# Fitting a nanobody to the strands and loops of a DUF4279 protein

The nanobody covered a stretch of β-strands and neighboring loops on its target, a DUF4279 domain-containing protein from the Terrabacteria group. The strands presented acidic, polar and aromatic side chains, while the loops mixed isoleucines with polar and charged residues.

Target sequence: MSYEIDICCHVSGNDFSPNKAEKLIELKFENKIEVGDLILIGKFKDTLSIIGSASLSPFSNQDKFSDDYLINFIELLSENIDILKSCGVQNFDLSLGIFYKDQCNFSFSSQIIKLLNQTGLTLNISCFQIEN

Starting nanobody: QVQLVESGGGLVQAGGSLRLSCAASGSTFKFRRMGWYRQAPGKQRELVATILGDVYINYADSVKGRFTISRDNAKNTVYLQMNSLKPEDTAVYYCRHIISFLLEFLFYWGQGTQVTVSS

Predicted complex (target, then binder):
Amino acid sequence: MSYEIDICCHVSGNDFSPNKAEKLIELKFENKIEVGDLILIGKFKDTLSIIGSASLSPFSNQDKFSDDYLINFIELLSENIDILKSCGVQNFDLSLGIFYKDQCNFSFSSQIIKLLNQTGLTLNISCFQIEN
Amino acid sequence: QVQLVESGGGLVQAGGSLRLSCAASGSTFKFRRMGWYRQAPGKQRELVATILGDVYINYADSVKGRFTISRDNAKNTVYLQMNSLKPEDTAVYYCRHIISFLLEFLFYWGQGTQVTVSS
């Protein structure tokens, strides 16, 4: 059974400016949206954004998903959650994109579940067959 | 509008090489997953190669050792170097790229480029 897992965290908020927040923290955002930006993709395409948003990806260049990889990323997010909230982030969406061929069996350890509960991160899992 | 444009297809003799490119326009967002698929006449479309993020690469067994996928983030472009081509590689080749944005995964297809390998 083989699969690929993409991990990132989407952050957003009505008063969030990813450009300003980057100046206050050690994290680098990807795919930044400021309030008032024209949205060019997705279901809100061609509207002006009422939220700021950005994405955070693991710094690790590991080739393969593991529990430690996810734990390390959640811990990094946890270290920055309060300062990100003070920058106007209202939503933290940890996103797992799972690309599978036949069947994937995926489990979360009790340690991961405990970390998610302690941090208040929303976990989003999206599964796609590999021909997609 | 996000558009994927393939190039580099054509006719080549068996044992030859081709290099496919797929350039993305209409967004500066980084693609989470870039890949190549192919569809031969009368067959289902199949995965050829993918790159997840910058480093995690997978190949179909039928092309391992002959094909190489790579990406150039500055140009938002993915490449497929195809060496030691066989008649069985004859197909329309499509790029398929994915952006993750907020709570959506957004999927894009190119229109395809024909690769024909003659014996």
């Amino acid at each position: 059974m083989s699969y690929e897992i993409d991990i990132c965290c989407h952050v957003s908020g009505n008063d969030f400016s990813p450009n300003k927040a980057e100046k206050l923290i050690e994290l680098k955002f990807e795919n930044k949206i400021e309030v008032g930006d024209l949205i060019l993709i997705g279901k809100f395409k061609d509207t002006l954004s009422i939220i700021g948003s950005a994405s955070l990806s693991p710094f690790s260049n590991q080739d393969k998903f593991s529990d430690d990889y996810l734990i390390n990323f959640i811990e990094l997010l946890s270290e920055n959650i309060d300062i990100l909230k003070s920058c106007g982030v209202q939503n933290f969406d940890l996103s797992l994109g799972i690309f599978y061929k036949d069947q994937c069996n995926f489990s979360f350890s009790s340690q991961i579940i405990k970390l998610l509960n302690q941090t208040g991160l929303t976990l989003n899992i999206s599964c796609f067959q590999i021909e997609n | 509008q996000v558009q994927l444009v393939e190039s580099g297809g054509g006719l080549v003799q068996a044992g030859g090489s081709l290099r496919l490119s797929c350039a993305a326009s209409g967004s500066t967002f980084k693609f989470r997953r870039m890949g190549w698929y192919r569809q031969a006449p009368g067959k289902q479309r199949e995965l050829v190669a993918t790159i997840l993020g910058d480093v995690y690469i997978n190949y179909a067994d039928s092309v391992k050792g002959r094909f190489t996928i790579s990406r150039d983030n500055a140009k938002n472009t993915v490449y497929l170097q195809m060496n030691s081509l066989k008649p069985e590689d004859t197909a329309v080749y499509y790029c398929r790229h994915i952006i993750s944005f907020l709570l959506e995964f957004l999927f894009y297809w190119g229109q395809g480029t024909q690769v024909t390998v003659s014996s």

All structures and effects on binding described here were computed, and none was tested experimentally. Numbering runs sequentially along each chain rather than by an antibody scheme, and residues belong to the binder unless marked as the target's. Each mutant was built on the best design so far, called the current lead.

## CDR1 and the loops beside the strands

The first mutant combined F29Y, R33D, V55G and Y56G, and its predicted affinity fell far below that of the starting design. Originally, F29 lay against target N31, I33 and I41, R33 formed a salt bridge with target E4, and Y56 rested on target E4 and D63. V55 only grazed the target. The mutant could not be placed reliably, so its contacts were unknown. Reversing the charge beside target E4 was a plausible cause, though not an isolated one.

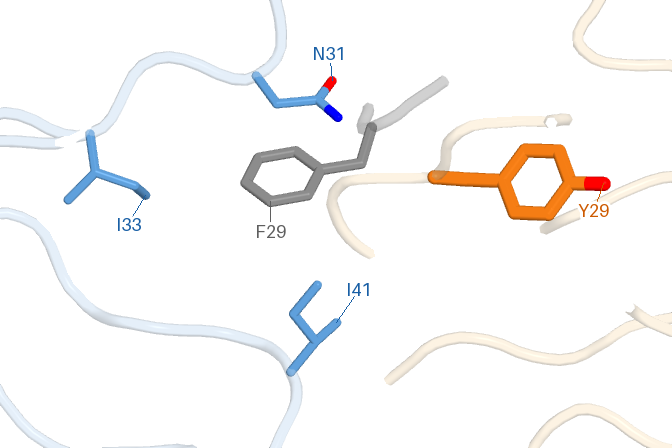
F29Y laid onto the earlier pose near target N31, I33 and I41, with the old side chain gray, the new one orange and target residues blue. These views use one predicted model apiece and draw its polar contacts as dashes; only those that persist from model to model count as bonds in the text.

For predicted binding, F29W, N58D, L103Y and F107W together were very harmful. W29 kept the same partners, and Y103 and W107 added some. However, D58 lost the hydrogen bond that asparagine had made to target E4, perhaps because the two acids repelled each other. The binder shifted, and both K30 and R32 lost their salt bridges to target E30.

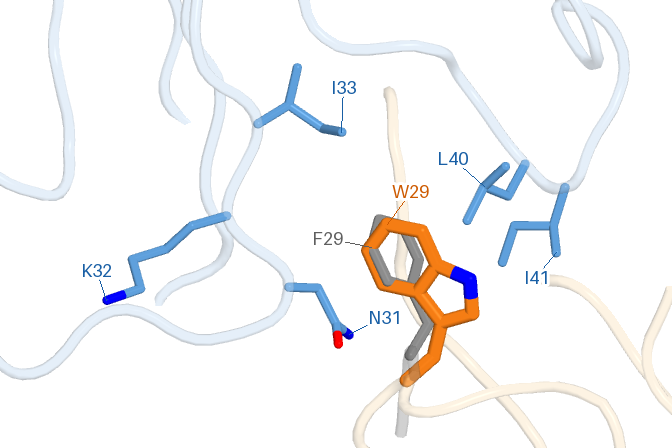
F29W beside target N31, K32, I33, L40 and I41.

G26A with L106E seemed to hurt binding in the model. Position 26 had little contact to lose. L106 had covered target I41 and G42, whereas glutamate touched only the glycine, and E104 lost its hydrogen bond to the backbone of target K43. A carboxylate was probably a poor partner for the target's isoleucine.

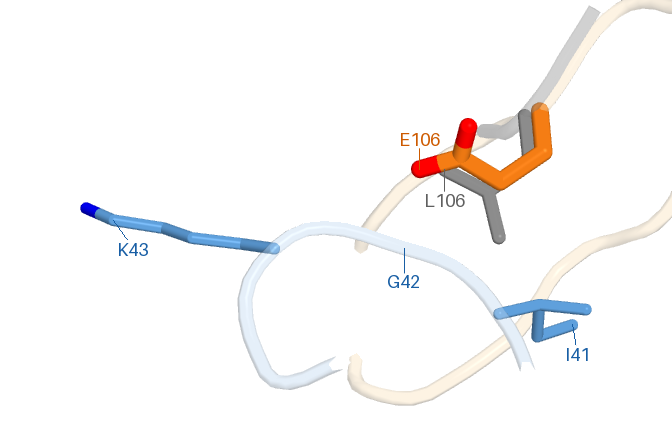
L106E beside target I41, G42 and K43.

With K30T alone, predicted affinity decreased. Threonine kept the backbone hydrogen bond to target N31 but could not replace lysine's salt bridge to target E30, suggesting that a long, positive side chain suited this spot. Farther away, framework residues Y37 and L47 lost contacts with target I130.

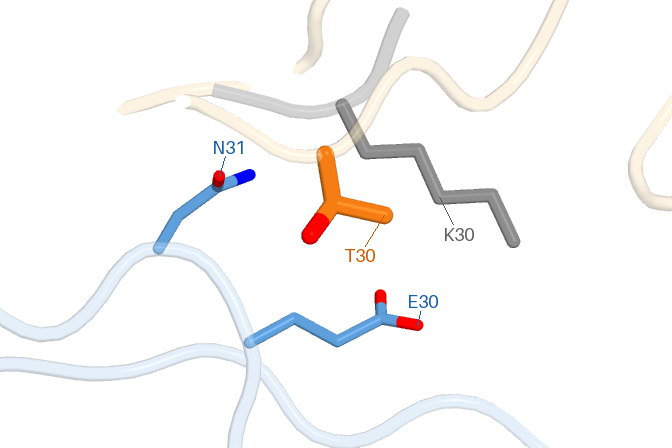
K30T beside target E30 and N31.

## CDR3 and CDR2 across the strands

The pair S100N and F101I was predicted to benefit binding, and this mutant became the current lead. S100 had hydrogen-bonded to target H10, and the longer amide of N100 reached target S95 as well. F101 had lain on target I33, I39 and I41. The smaller I101 settled against target N31 and I41, while L102 took over target I33 and I39. Either the added bond or the repacking could have supplied the gain.

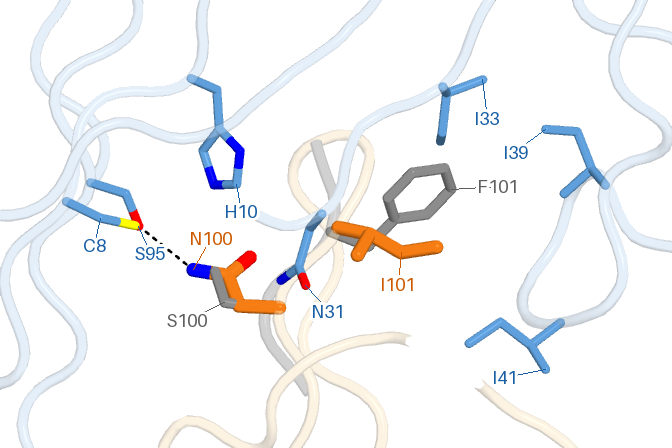
S100N and F101I among target H10, N31, I33, I39, I41 and S95.

Modeling F29Y, K30T, L52F and Y56G together suggested weaker binding. Y29 gained a hydrogen bond to the backbone of target L40, and F52 added target N61 to leucine's contact with target D6. Against that, T30 again gave up the salt bridge, and G56 lost the tyrosine's packing against target M1, E4 and K64.

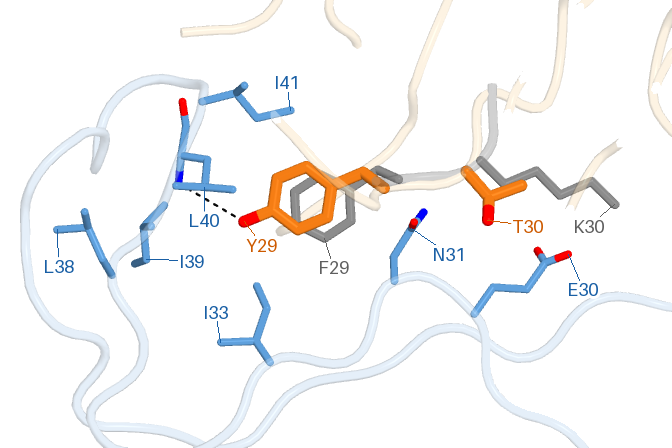
F29Y and K30T near target E30, N31, I33, L40 and I41.

With L103M, predicted affinity roughly matched that of the current lead, and the edit was not kept. Methionine preserved leucine's contacts with target H10 and D93 and also reached target N124. The site appeared to accept either nonpolar chain.

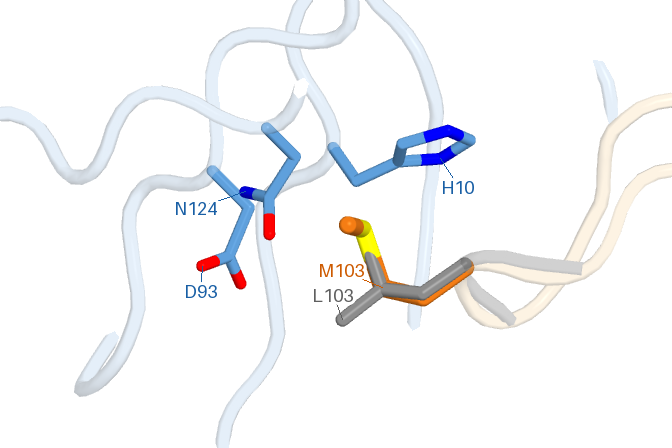
L103M beside target H10, D93 and N124.

For modeled binding, the set G53E, V55F, Y56A and F107Y was very damaging. E53 brought a negative charge close to target E30, where glycine had made no stable contact. Neither F55 nor A56 held onto the target, so the packing of Y56 went unreplaced. F107 had touched target F99 and F128, but Y107 kept only the latter as the binder moved. Repulsion and lost packing may both have contributed.

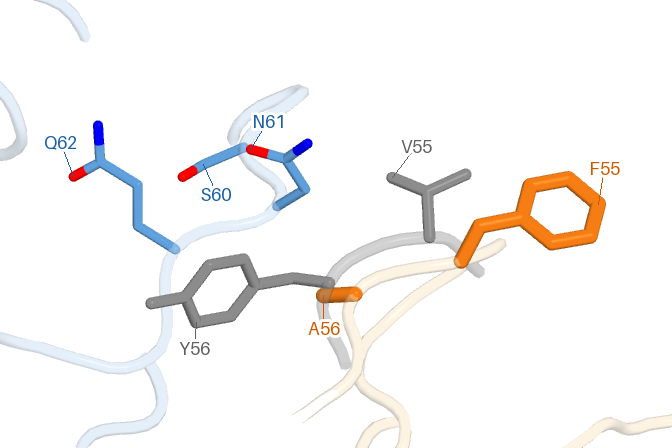
Y56A and V55F near target S60, N61 and Q62, with the old binder laid onto the new pose.

## CDR3 at the aromatic patch and the isoleucine loop

F107M on its own appeared to hurt predicted binding badly. The phenylalanine ring had rested against target F99 and F128, while methionine found no lasting contact. Hydrophobicity alone was apparently insufficient here, probably because a flat, rigid ring fitted the target's aromatic side chains better than a flexible chain did.

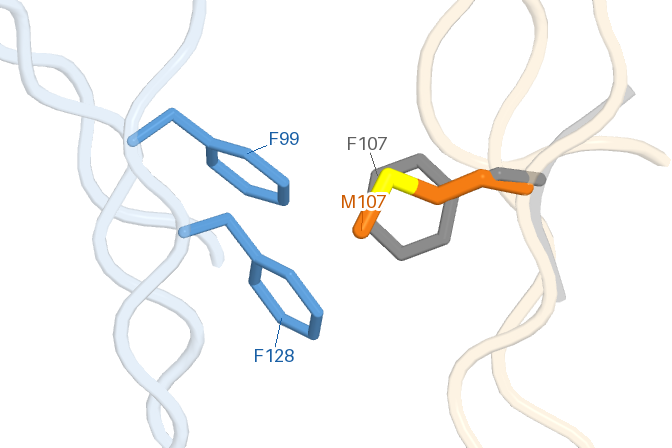
F107M beside target F99 and F128.

The mutant carrying I98K and F105W had lower predicted affinity than the current lead. K98 kept isoleucine's contact with target F99 and added salt bridges to target E4 and D6. W105 spread farther across the strands than phenylalanine had and hydrogen-bonded to target S95. Yet the binder shifted, and R32 lost its own salt bridge to target D6. The lysine may have competed for acids that already had partners.

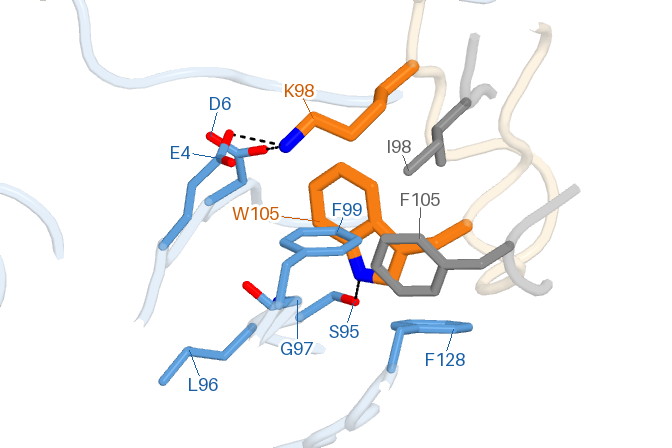
I98K and F105W among target E4, D6, S95, F99 and F128.

Together, F29Y, L102F, L106F and F107S were predicted to be very harmful. Y29 and F106 retained their predecessors' partners, and F102 exchanged target I39 for target S53. S107 lost contact with target F99 and F128. Given the result for F107M, removing that ring was the likeliest cause.

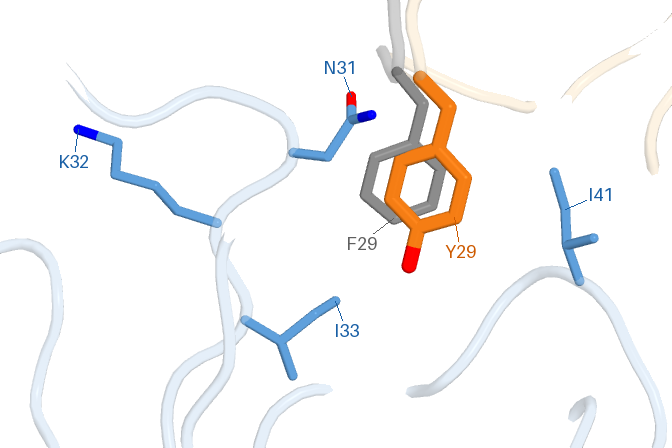
F29Y beside target N31, K32, I33 and I41.

G53N, D54N, L103M and F105W seemed to help binding in the model, and all four were carried into the current lead. W105 kept phenylalanine's packing against target G97, F99, S126 and F128 and added a hydrogen bond to target S126, which an indole NH can donate and a phenyl ring cannot. M103 again reached target N124. At the two previously disengaged CDR2 positions, N53 brushed target D6 and N61, while N54 remained free. Tryptophan offered a plausible explanation, but it was never tested alone.

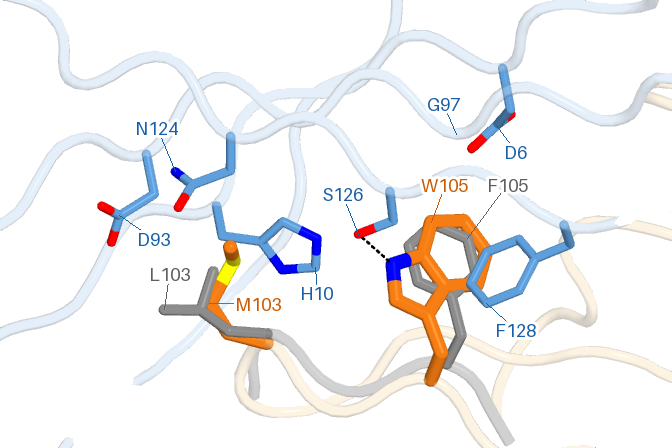
F105W and L103M among target H10, D93, G97, N124, S126 and F128.

With I99G, predicted affinity dropped sharply. I99 had leaned on target I41, and glycine left nothing to fill that space. The binder moved, separating I101 from target N31 and L102 from target I39. The branched side chain probably braced CDR3 as well as touching the target.

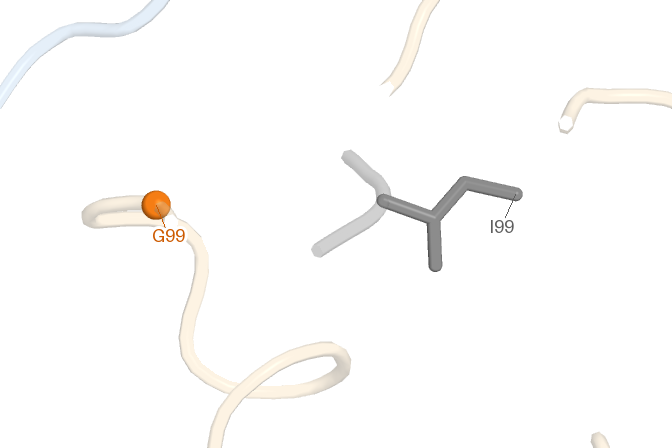
I99G with the old binder laid onto the new pose and no target residue close enough to draw.

For computed binding, L106F made little difference, so leucine stayed. Both side chains covered target I41 and G42, suggesting that either nonpolar group would do. E104 lost its hydrogen bond to the backbone of target K43, as it had in the mutant containing L106E, but here without an evident net cost.

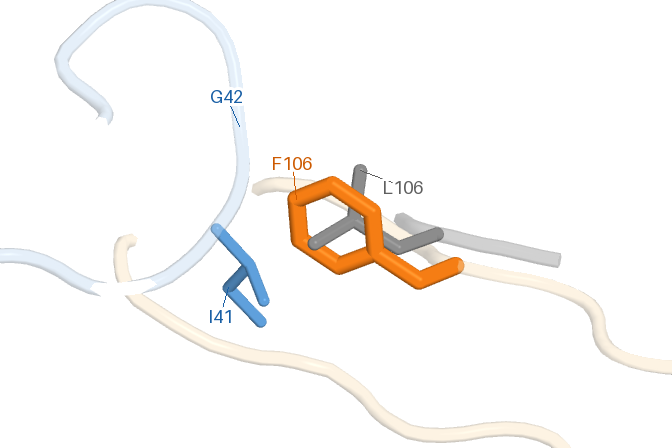
L106F beside target I41 and G42.

## CDR2 and the target's polar loop

V55G appeared to help predicted binding and joined the current lead. Both valine and glycine only skimmed the target, but their neighbors changed partners. N53 gained a hydrogen bond to target S57, and N54 bonded to the backbones of target Q62 and D63, while L52 and Y56 lost packing against target D6 and E4, respectively. Glycine allows backbone angles that valine disfavors, which may have let CDR2 turn its asparagines toward the target.

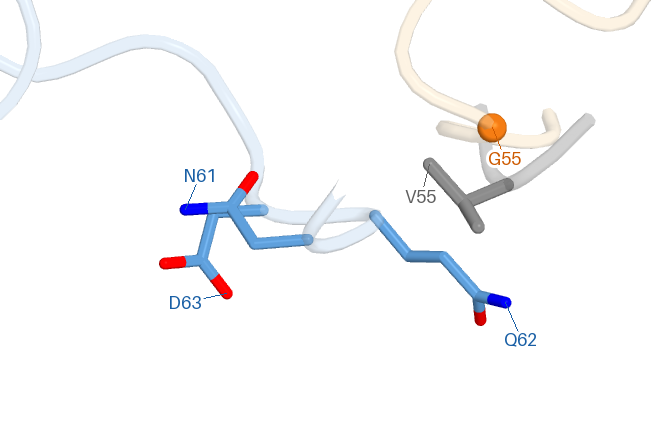
V55G beside target N61, Q62 and D63.

Modeling L52F, N54D, Y56G and M103L pointed to weaker binding. N54 had hydrogen-bonded to target S60, Q62, D63 and Y69, whereas D54, whose side chain cannot donate such bonds, engaged target S60 and N61. G56 lost the tyrosine's packing against target Q62, D63 and K64, and L103 no longer reached target N124. New contacts from F52 to target N61 and D63 apparently did not compensate.

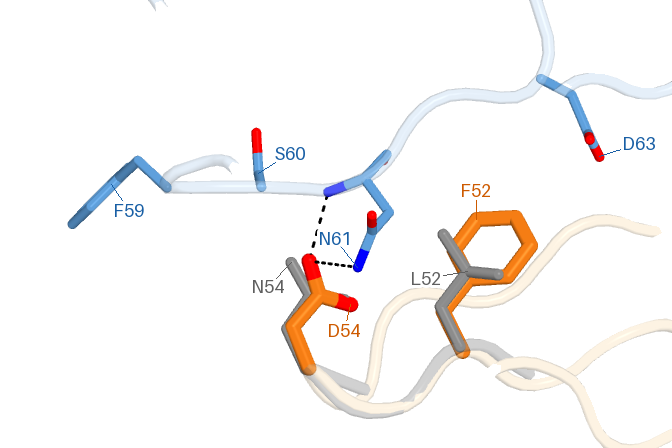
N54D and L52F near target F59, S60, N61 and D63, with the old binder laid onto the new pose.

## The whole interface

The best design carried G53N, D54N, V55G, S100N, F101I, L103M and F105W, and it was predicted to bind far better than the starting nanobody.

Final sequence: QVQLVESGGGLVQAGGSLRLSCAASGSTFKFRRMGWYRQAPGKQRELVATILNNGYINYADSVKGRFTISRDNAKNTVYLQMNSLKPEDTAVYYCRHIINILMEWLFYWGQGTQVTVSS

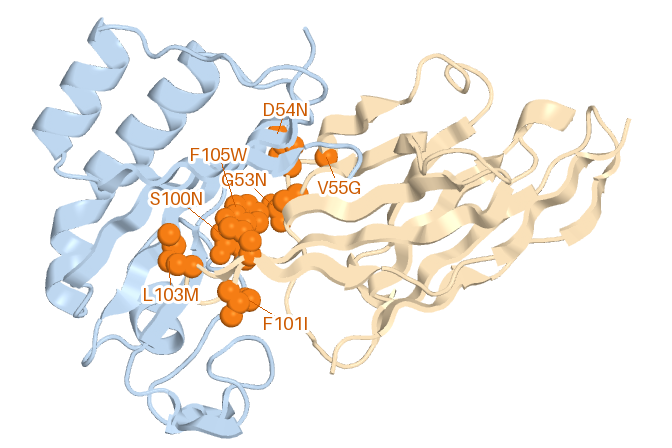
The final complex, with the target pale blue, the binder pale orange and side chains that differ from the start shown as orange spheres.

The predictions favored a binder that met the target's nonpolar patches with well-fitted side chains and its acids with positive ones. Single edits supported phenylalanine at 107 against target F128, isoleucine at 99 against target I41, lysine at 30 near target E30, and a flexible glycine at 55. In the final model, K30 only packed against that glutamate, while R32 and R33 supplied the salt bridges to target E4, D6 and E30.

Grouped edits gave less direct support to asparagines at 53, 54 and 100 for hydrogen bonding, and to isoleucine at 101, tryptophan at 105 and tyrosine at 56 for packing. Positions 103 and 106 each tolerated a second nonpolar side chain. The predictions most clearly disfavored removing the ring at 107 or the side chain at 99. Every mutant that introduced an acidic residue also fared worse, although each carried other edits too.